The starting design was a 116-residue nanobody (VHH) modelled against an acylphosphatase from Bacteroidota. All structures and outcomes described here were computed, and none was tested by experiment.

Target sequence: MPVKSIFLVIAGRVQGVGYRYFAQHKAVELNLSGWVKNTPDGKVEIEATGEPENLNVFVGWMKIGPARAIIKTFAVSEITPTRTFTNFTIR

Starting nanobody: QLQLVESGGGLVQAGGSLRLSCTASGSVAKDGWFRQGPGKEREFVAYINENDGSTYYADSVKGRFTISRDNAKNTLYLQMNSLKSEDTAVYYCAAMSGYNSYISVWGKGTRVTVSS

Backbone model:
Amino acid sequence: MPVKSIFLVIAGRVQGVGYRYFAQHKAVELNLSGWVKNTPDGKVEIEATGEPENLNVFVGWMKIGPARAIIKTFAVSEITPTRTFTNFTIR
Amino acid sequence: QLQLVESGGGLVQAGGSLRLSCTASGSVAKDGWFRQGPGKEREFVAYINENDGSTYYADSVKGRFTISRDNAKNTLYLQMNSLKSEDTAVYYCAAMSGYNSYISVWGKGTRVTVSS
């Protein structure tokens, strides 16, 4: 299967709880590239690219989150990438 | 060394019910259910937040499946009602270790087959 790219927006108690580090760790385990960042309005945003099976597992882990996270809303969309990422970074 | 053991899978007719269990051998930070149907990719099914009891379900199972946890038995449950043929899958328990939150652990899975 060709790779695909997704964009996630996660809200709740998701900043200051290790979410970005958790996301990076899972992305590396699942051979995904992209980025994760905190937004000024208290959310977390993620762009991720990789094999669809690995992306599905990644999305599942992002819905669970790290131990101290409380996820209240979770949005995922498929996107068309215009840029190639070689790693998965915290912004 | 966290281990997860699923049980409760089997063959059931459409419209029927099954209850899956997942027992952990050690401390678990968070856990939930995934599944993989024949020829399909593994997908999220359900998660429960132990602090406030809130639950998250995949849209395909909302209203039919109920996730719960018995902390005294260190056991996660998935009650599956109104089963459909598209629910046929290997169901996996997944968890983060309570000792090292980087480590994700999967059970071996339990097979659910829904016949029409």

Residues are numbered sequentially along each chain, not by an antibody scheme. The nanobody lay across two target helices and an adjoining loop. Its Phe34, Phe44, Tyr47, Ala94, Met96 and Trp106 covered the helix bearing target Val57, Gly60, Trp61 and Ile64, while its Tyr102 and Ser104 met the helix bearing target His25 and Lys26. Nanobody Lys30 hydrogen-bonded to the target backbone around the loop, and nanobody Glu41 to target Asn56. Each variant was made from, and compared with, the current lead, initially this design.

## Variant 1: positions 96 and 104

The first variant had glutamate in place of Met96 and phenylalanine in place of Ser104. The methionine had rested against target Phe22, Trp61 and Pro66; the serine had touched target Trp61 and hydrogen-bonded to Lys26 and Glu29. The pair was predicted to diminish binding greatly, and no reliable pose emerged. Burying a charge among nonpolar rings or replacing a small hydroxyl with a bulky ring could each have been responsible.

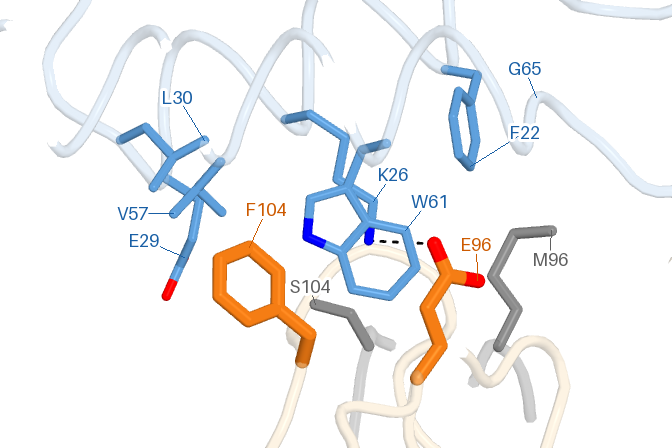
Glu96 and Phe104 near target Phe22, Lys26 and Trp61, with old side chains gray, new ones orange and target residues blue. Each close-up shows one of several predicted models, with close polar atoms joined by dashes; only those that persist from model to model count as bonds in the text.

## Variant 2: position 96

Isoleucine was put in place of Met96, the neighbour of target Phe22, Trp61 and Pro66. This mutation was predicted to boost binding, and the variant became the current lead. Ile96 kept the contacts with target Phe22 and Trp61, though not Pro66. A branched, less flexible hydrophobic side chain may have fitted these rings at a lower cost in mobility.

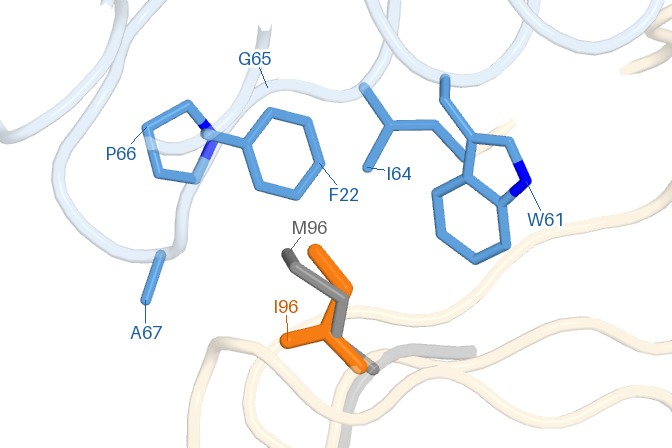
Isoleucine in place of Met96, with target Phe22, Trp61 and Pro66.

## Variant 3: position 56

This variant carried glutamine in place of Tyr56, which had leaned on target Lys63. Predicted binding was essentially unchanged, and the mutation was not kept. Gln56 only grazed target Ile71, suggesting that the tyrosine's contact had contributed little.

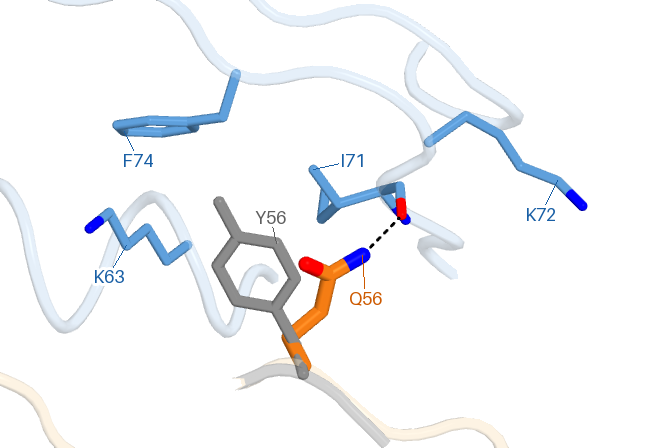
Glutamine in place of Tyr56, with target Lys63 and Ile71.

## Variant 4: positions 51 and 102

Serine in place of Asn51 was combined with leucine in place of Tyr102. The asparagine had just brushed target Ala67, whereas the tyrosine had lain against target Tyr21 and His25. Together the mutations were predicted to boost binding, and both were carried forward. Ser51 made no consistent target contact, and Leu102 touched target His25 only. The contacts did not explain the gain, and neither mutation was tested alone.

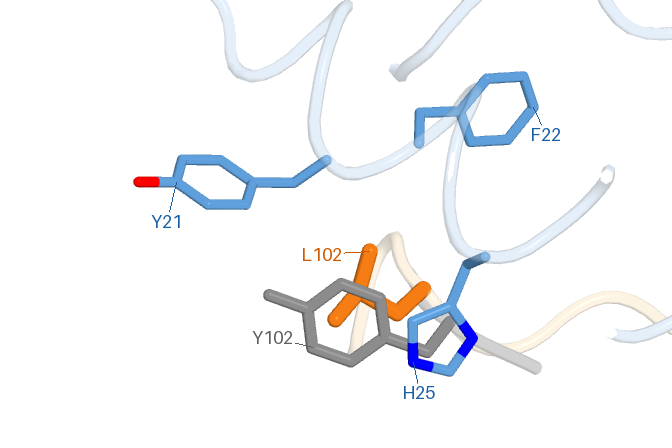
Leucine in place of Tyr102, beside target Tyr21, Phe22 and His25.

## Variant 5: positions 30 and 95

The mutations were glycine in place of Lys30 and histidine in place of Ala95. The lysine had hydrogen-bonded to the backbone of target Ile64, Pro66 and Ala69 and lain alongside Ile64 and Ala67; the alanine had scarcely reached target Trp61. Binding was predicted to diminish sharply, and the nanobody could not be placed with confidence. Glycine has no side chain to reach those backbone carbonyls, a plausible cause, although crowding by histidine could also have contributed.

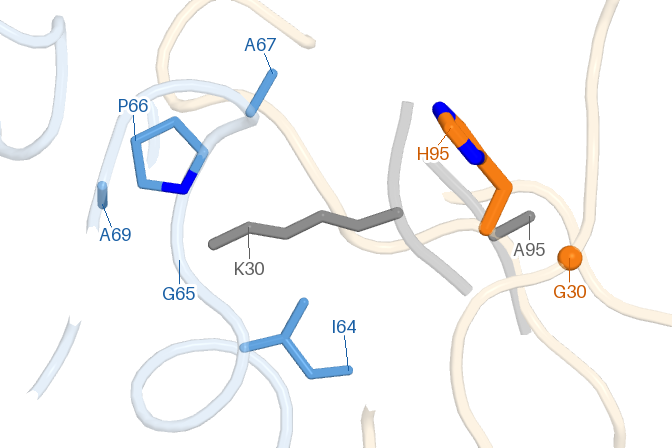
Gly30 and His95 laid onto the earlier design's pose, with target Ile64, Pro66 and Ala69.

## Variant 6: positions 50 and 104

Tryptophan in place of Glu50 accompanied threonine in place of Ser104. The glutamate had lacked a regular target partner, while the serine had hydrogen-bonded to target Lys26 and touched Trp61. A boost in binding was predicted, making this the current lead. Trp50 likewise found no lasting contact. Thr104 preserved the serine's interactions and also packed against target Lys26. Its extra methyl group may have improved the fit, but an indirect effect of the mutation at position 50 could not be excluded.

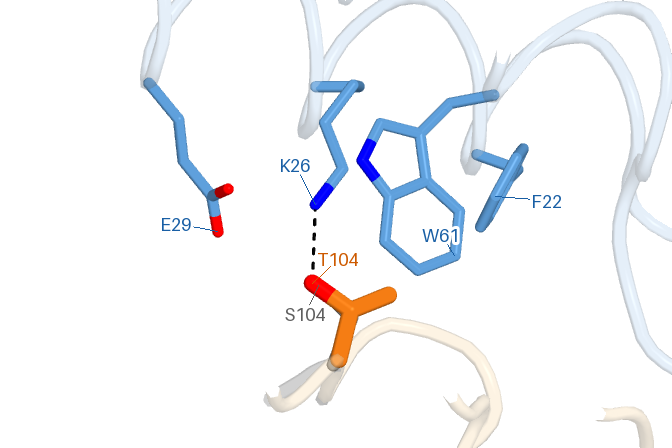
Threonine in place of Ser104, with target Lys26, Glu29 and Trp61.

## Variant 7: position 94

Valine was introduced in place of Ala94, which had contacted target Trp61. The mutation was predicted to boost binding and joined the current lead. Val94 met the same ring, probably filling the space beside it more completely. Contacts also shifted elsewhere: nanobody Arg42 gained a salt bridge and a backbone hydrogen bond with target Glu53, nanobody Phe34 exchanged target Ile64 for Val57, and nanobody Lys30 stopped packing against target Pro66. Some of the benefit may therefore have come from a resettling of the interface.

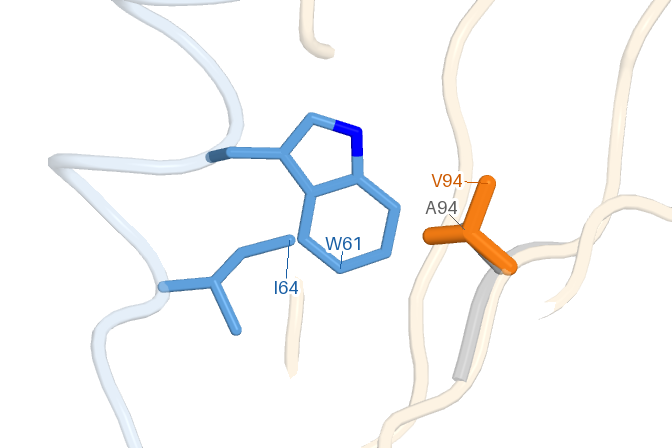
Valine in place of Ala94, beside target Trp61 and Ile64.

## Variant 8: positions 30 and 104

This variant had histidine in place of Lys30, which had bonded to the target backbone around the loop, and glutamine in place of Thr104, which had engaged target Lys26 and Trp61. It was predicted to diminish binding severely and gave no dependable pose. Histidine is shorter than lysine and mostly uncharged, so it probably served the carbonyls poorly; glutamine may also have been too long for its site.

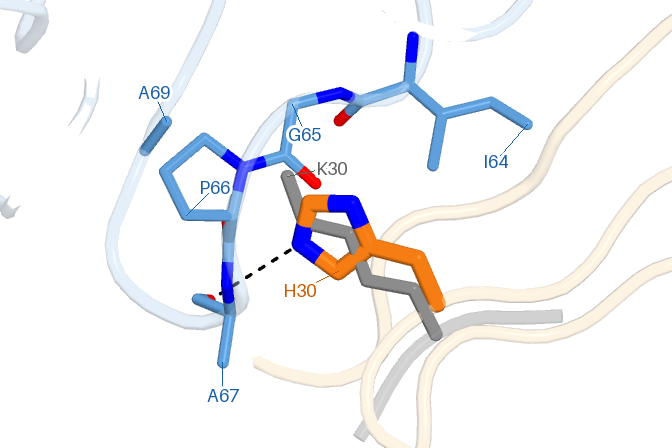
Histidine in place of Lys30, with target Ile64, Pro66 and Ala69.

## Variant 9: positions 30 and 47

Phenylalanine in place of Lys30 was paired with methionine in place of Tyr47. The lysine had held the target loop, and the tyrosine had hydrogen-bonded to the backbone of target Lys63 while covering Lys63 and Ile64. Predicted binding was greatly diminished, with the arrangement of the complex left uncertain. Neither new side chain could donate the original hydrogen bonds, which may account for the loss.

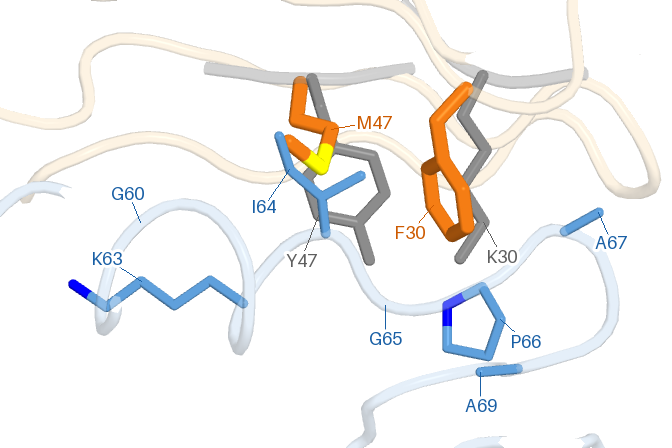
Phe30 and Met47 laid onto the earlier design's pose, with target Lys63, Ile64 and Pro66.

## Variant 10: positions 30 and 47

Here tryptophan stood in place of Lys30 and phenylalanine in place of Tyr47, both original residues having hydrogen-bonded to the target backbone. This combination, too, was predicted to diminish binding strongly, and it yielded no trustworthy pose. Keeping a ring at position 47 was apparently not enough when the tyrosine hydroxyl and the lysine ammonium group were both absent.

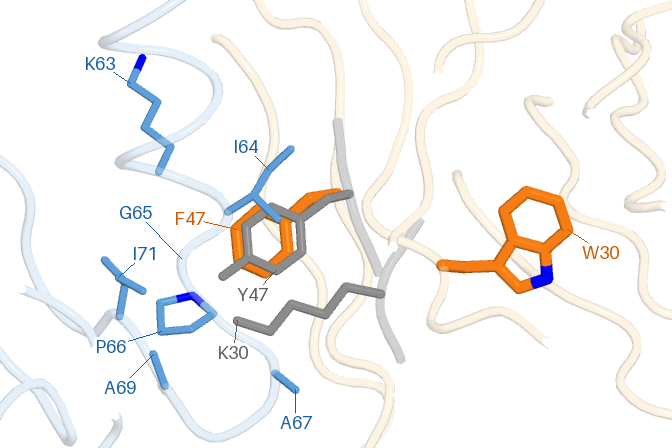
Trp30 and Phe47 laid onto the earlier design's pose, with target Lys63, Ile64 and Ala69.

## Variant 11: positions 30 and 104

The next variant combined phenylalanine in place of Lys30, the partner of the target loop, with valine in place of Thr104, the partner of target Lys26 and Trp61. Binding was predicted to diminish steeply, and the model was too uncertain for contacts to be assigned. Valine retains threonine's shape but lacks its hydroxyl, so lost hydrogen bonding at either site was a possible cause.

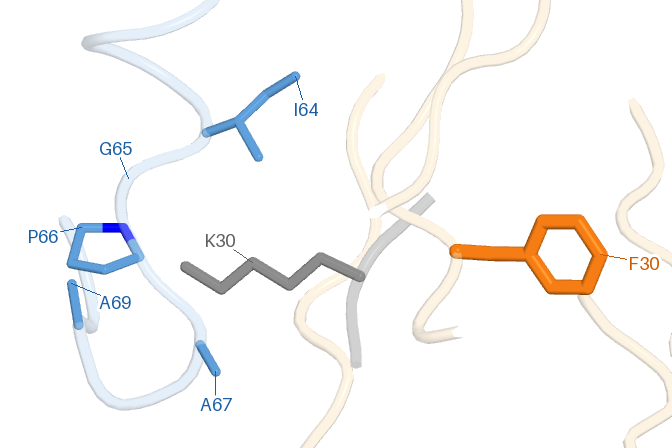
Phenylalanine in place of Lys30, laid onto the earlier design's pose, with target Ile64, Pro66 and Ala69.

## Variant 12: positions 47 and 104

Asparagine was put in place of Tyr47 and valine in place of Thr104. The original residues had hydrogen-bonded to the backbone of target Lys63 and to target Lys26, respectively. These mutations were predicted to diminish binding greatly. Asn47 touched only target Ile64, and Val104 still sat against target Lys26 and Trp61, but both hydrogen bonds were gone. Nanobody Ala29 and Phe34 also lost contact with target Ala67 and Val57, respectively, and nanobody Arg42 lost its backbone hydrogen bond with target Glu53. The hydroxyls and the tyrosine ring may have helped seat the whole interface, though their contributions were not separated.

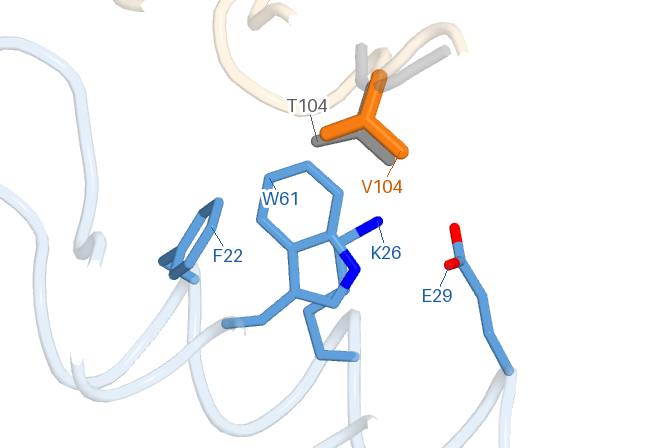
Valine in place of Thr104, with target Phe22, Lys26 and Trp61.

## Variant 13: positions 30 and 94

This variant carried leucine in place of Lys30, which had bonded to the target loop, and arginine in place of Val94, which had abutted target Trp61. The prediction was for far weaker binding, without a credible pose. Leucine's side chain cannot bond to carbonyls, and arginine brought bulk and charge to a nonpolar site; either might have sufficed.

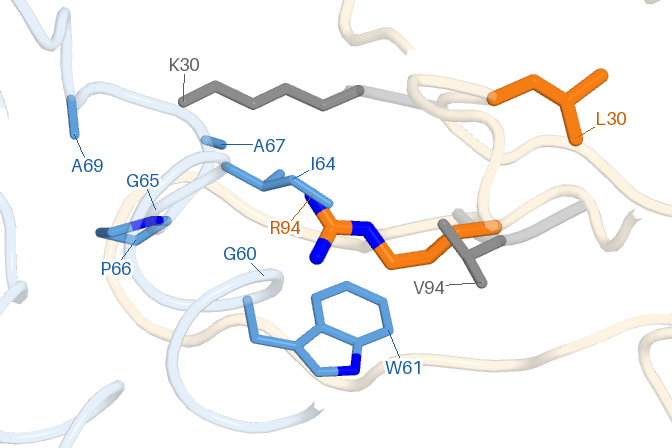
Leu30 and Arg94 laid onto the earlier design's pose, with target Trp61, Ile64 and Pro66.

## Variant 14: positions 94 and 96

Alanine in place of Val94 was tested with arginine in place of Ile96. In the current lead both residues had touched target Trp61, with the isoleucine also reaching Phe22, Ile64 and Pro66. The pair was predicted to diminish binding sharply, and the pose was unresolved. Because earlier leads had accommodated Ala94, a charge in the hydrophobic patch seemed the likelier main cause, although reverting the valine presumably added to the loss.

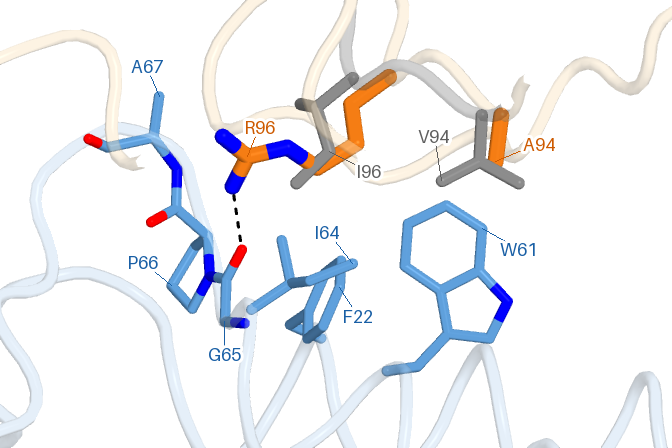
Ala94 and Arg96 near target Phe22, Trp61, Ile64 and Pro66.

## Variant 15: position 101

Aspartate was introduced in place of Ser101, which had touched target Pro66 and hydrogen-bonded to the backbone of Ala67. Predicted binding stayed about level, so the current lead was retained. Asp101 kept those interactions and added packing against target Ala67. Elsewhere, nanobody Arg42 gained a backbone hydrogen bond with target Asn56, while nanobody Glu41 and Tyr47 lost their hydrogen bonds to target Asn56 and Lys63. These shifts may have cancelled out.

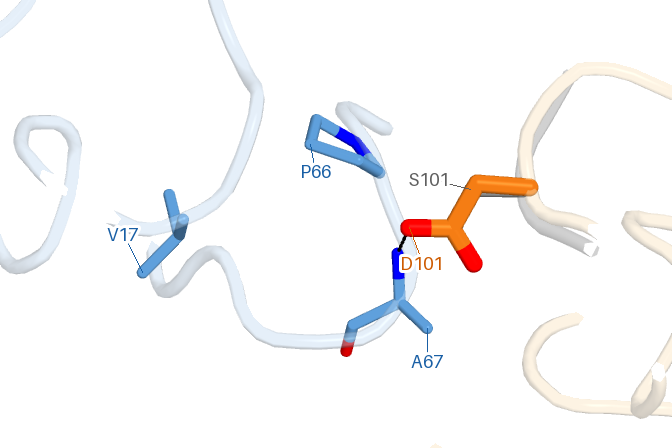
Aspartate in place of Ser101, with target Val17, Pro66 and Ala67.

## Variant 16: positions 56 and 101

Phenylalanine in place of Tyr56, a neighbour of target Lys63, was combined with aspartate in place of Ser101, a neighbour of target Pro66 and Ala67. No appreciable change in binding was predicted, and neither mutation was kept. Phe56 still lay against target Lys63, and Asp101 contacted both loop residues and kept the hydrogen bond, suggesting that each was an adequate substitute.

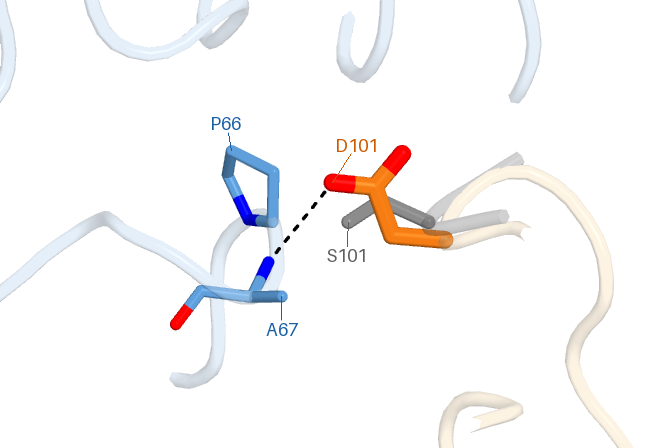
Aspartate in place of Ser101, beside target Pro66 and Ala67.

## The final design and the target's preferences

The best design was variant 7, which had a confidently modelled interface and was predicted to bind far better than the start. It differed from the starting nanobody by Trp50, Ser51, Val94, Ile96, Leu102 and Thr104.

Final nanobody: QLQLVESGGGLVQAGGSLRLSCTASGSVAKDGWFRQGPGKEREFVAYINWSDGSTYYADSVKGRFTISRDNAKNTLYLQMNSLKSEDTAVYYCVAISGYNSLITVWGKGTRVTVSS

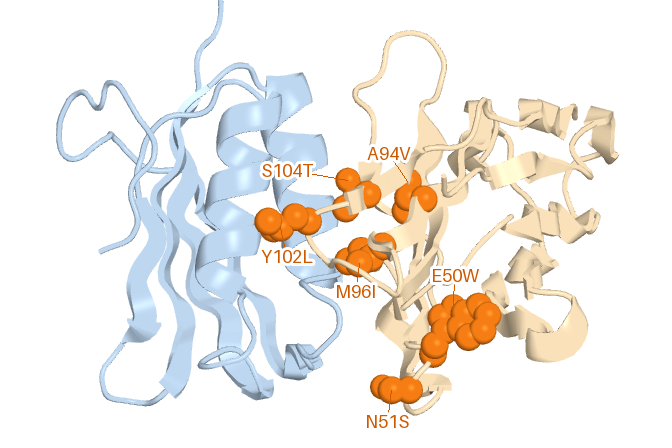
The final complex, with the target pale blue, the nanobody pale orange and side chains that differ from the start as orange spheres.

The predictions favored a hydrophobic centre around target Trp61, with branched aliphatic side chains at nanobody positions 94 and 96; valine and isoleucine there were each supported by a single-mutation variant. Nanobody Phe34, Phe44 and Trp106 completed this surface, and nanobody Glu41 and Arg42 made polar contacts with target Asn56 and Glu53, but none of these was varied.

Around that centre, the predictions favored hydrogen-bonding side chains on the nanobody: Lys30 for the backbone of target Ile64, Pro66 and Ala69, Tyr47 for the backbone of target Lys63, and a small hydroxyl-bearing residue at 104 for target Lys26. Every variant lacking Lys30 fared far worse, although each carried a second mutation. Nanobody positions 56 and 101 tolerated the substitutions tried, while the individual value of Trp50, Ser51, Leu102 and Thr104 remained unknown. On the evidence of paired mutations, the changes to avoid were replacing Lys30, removing the hydroxyls at 47 and 104, and placing a charge at 94 or 96.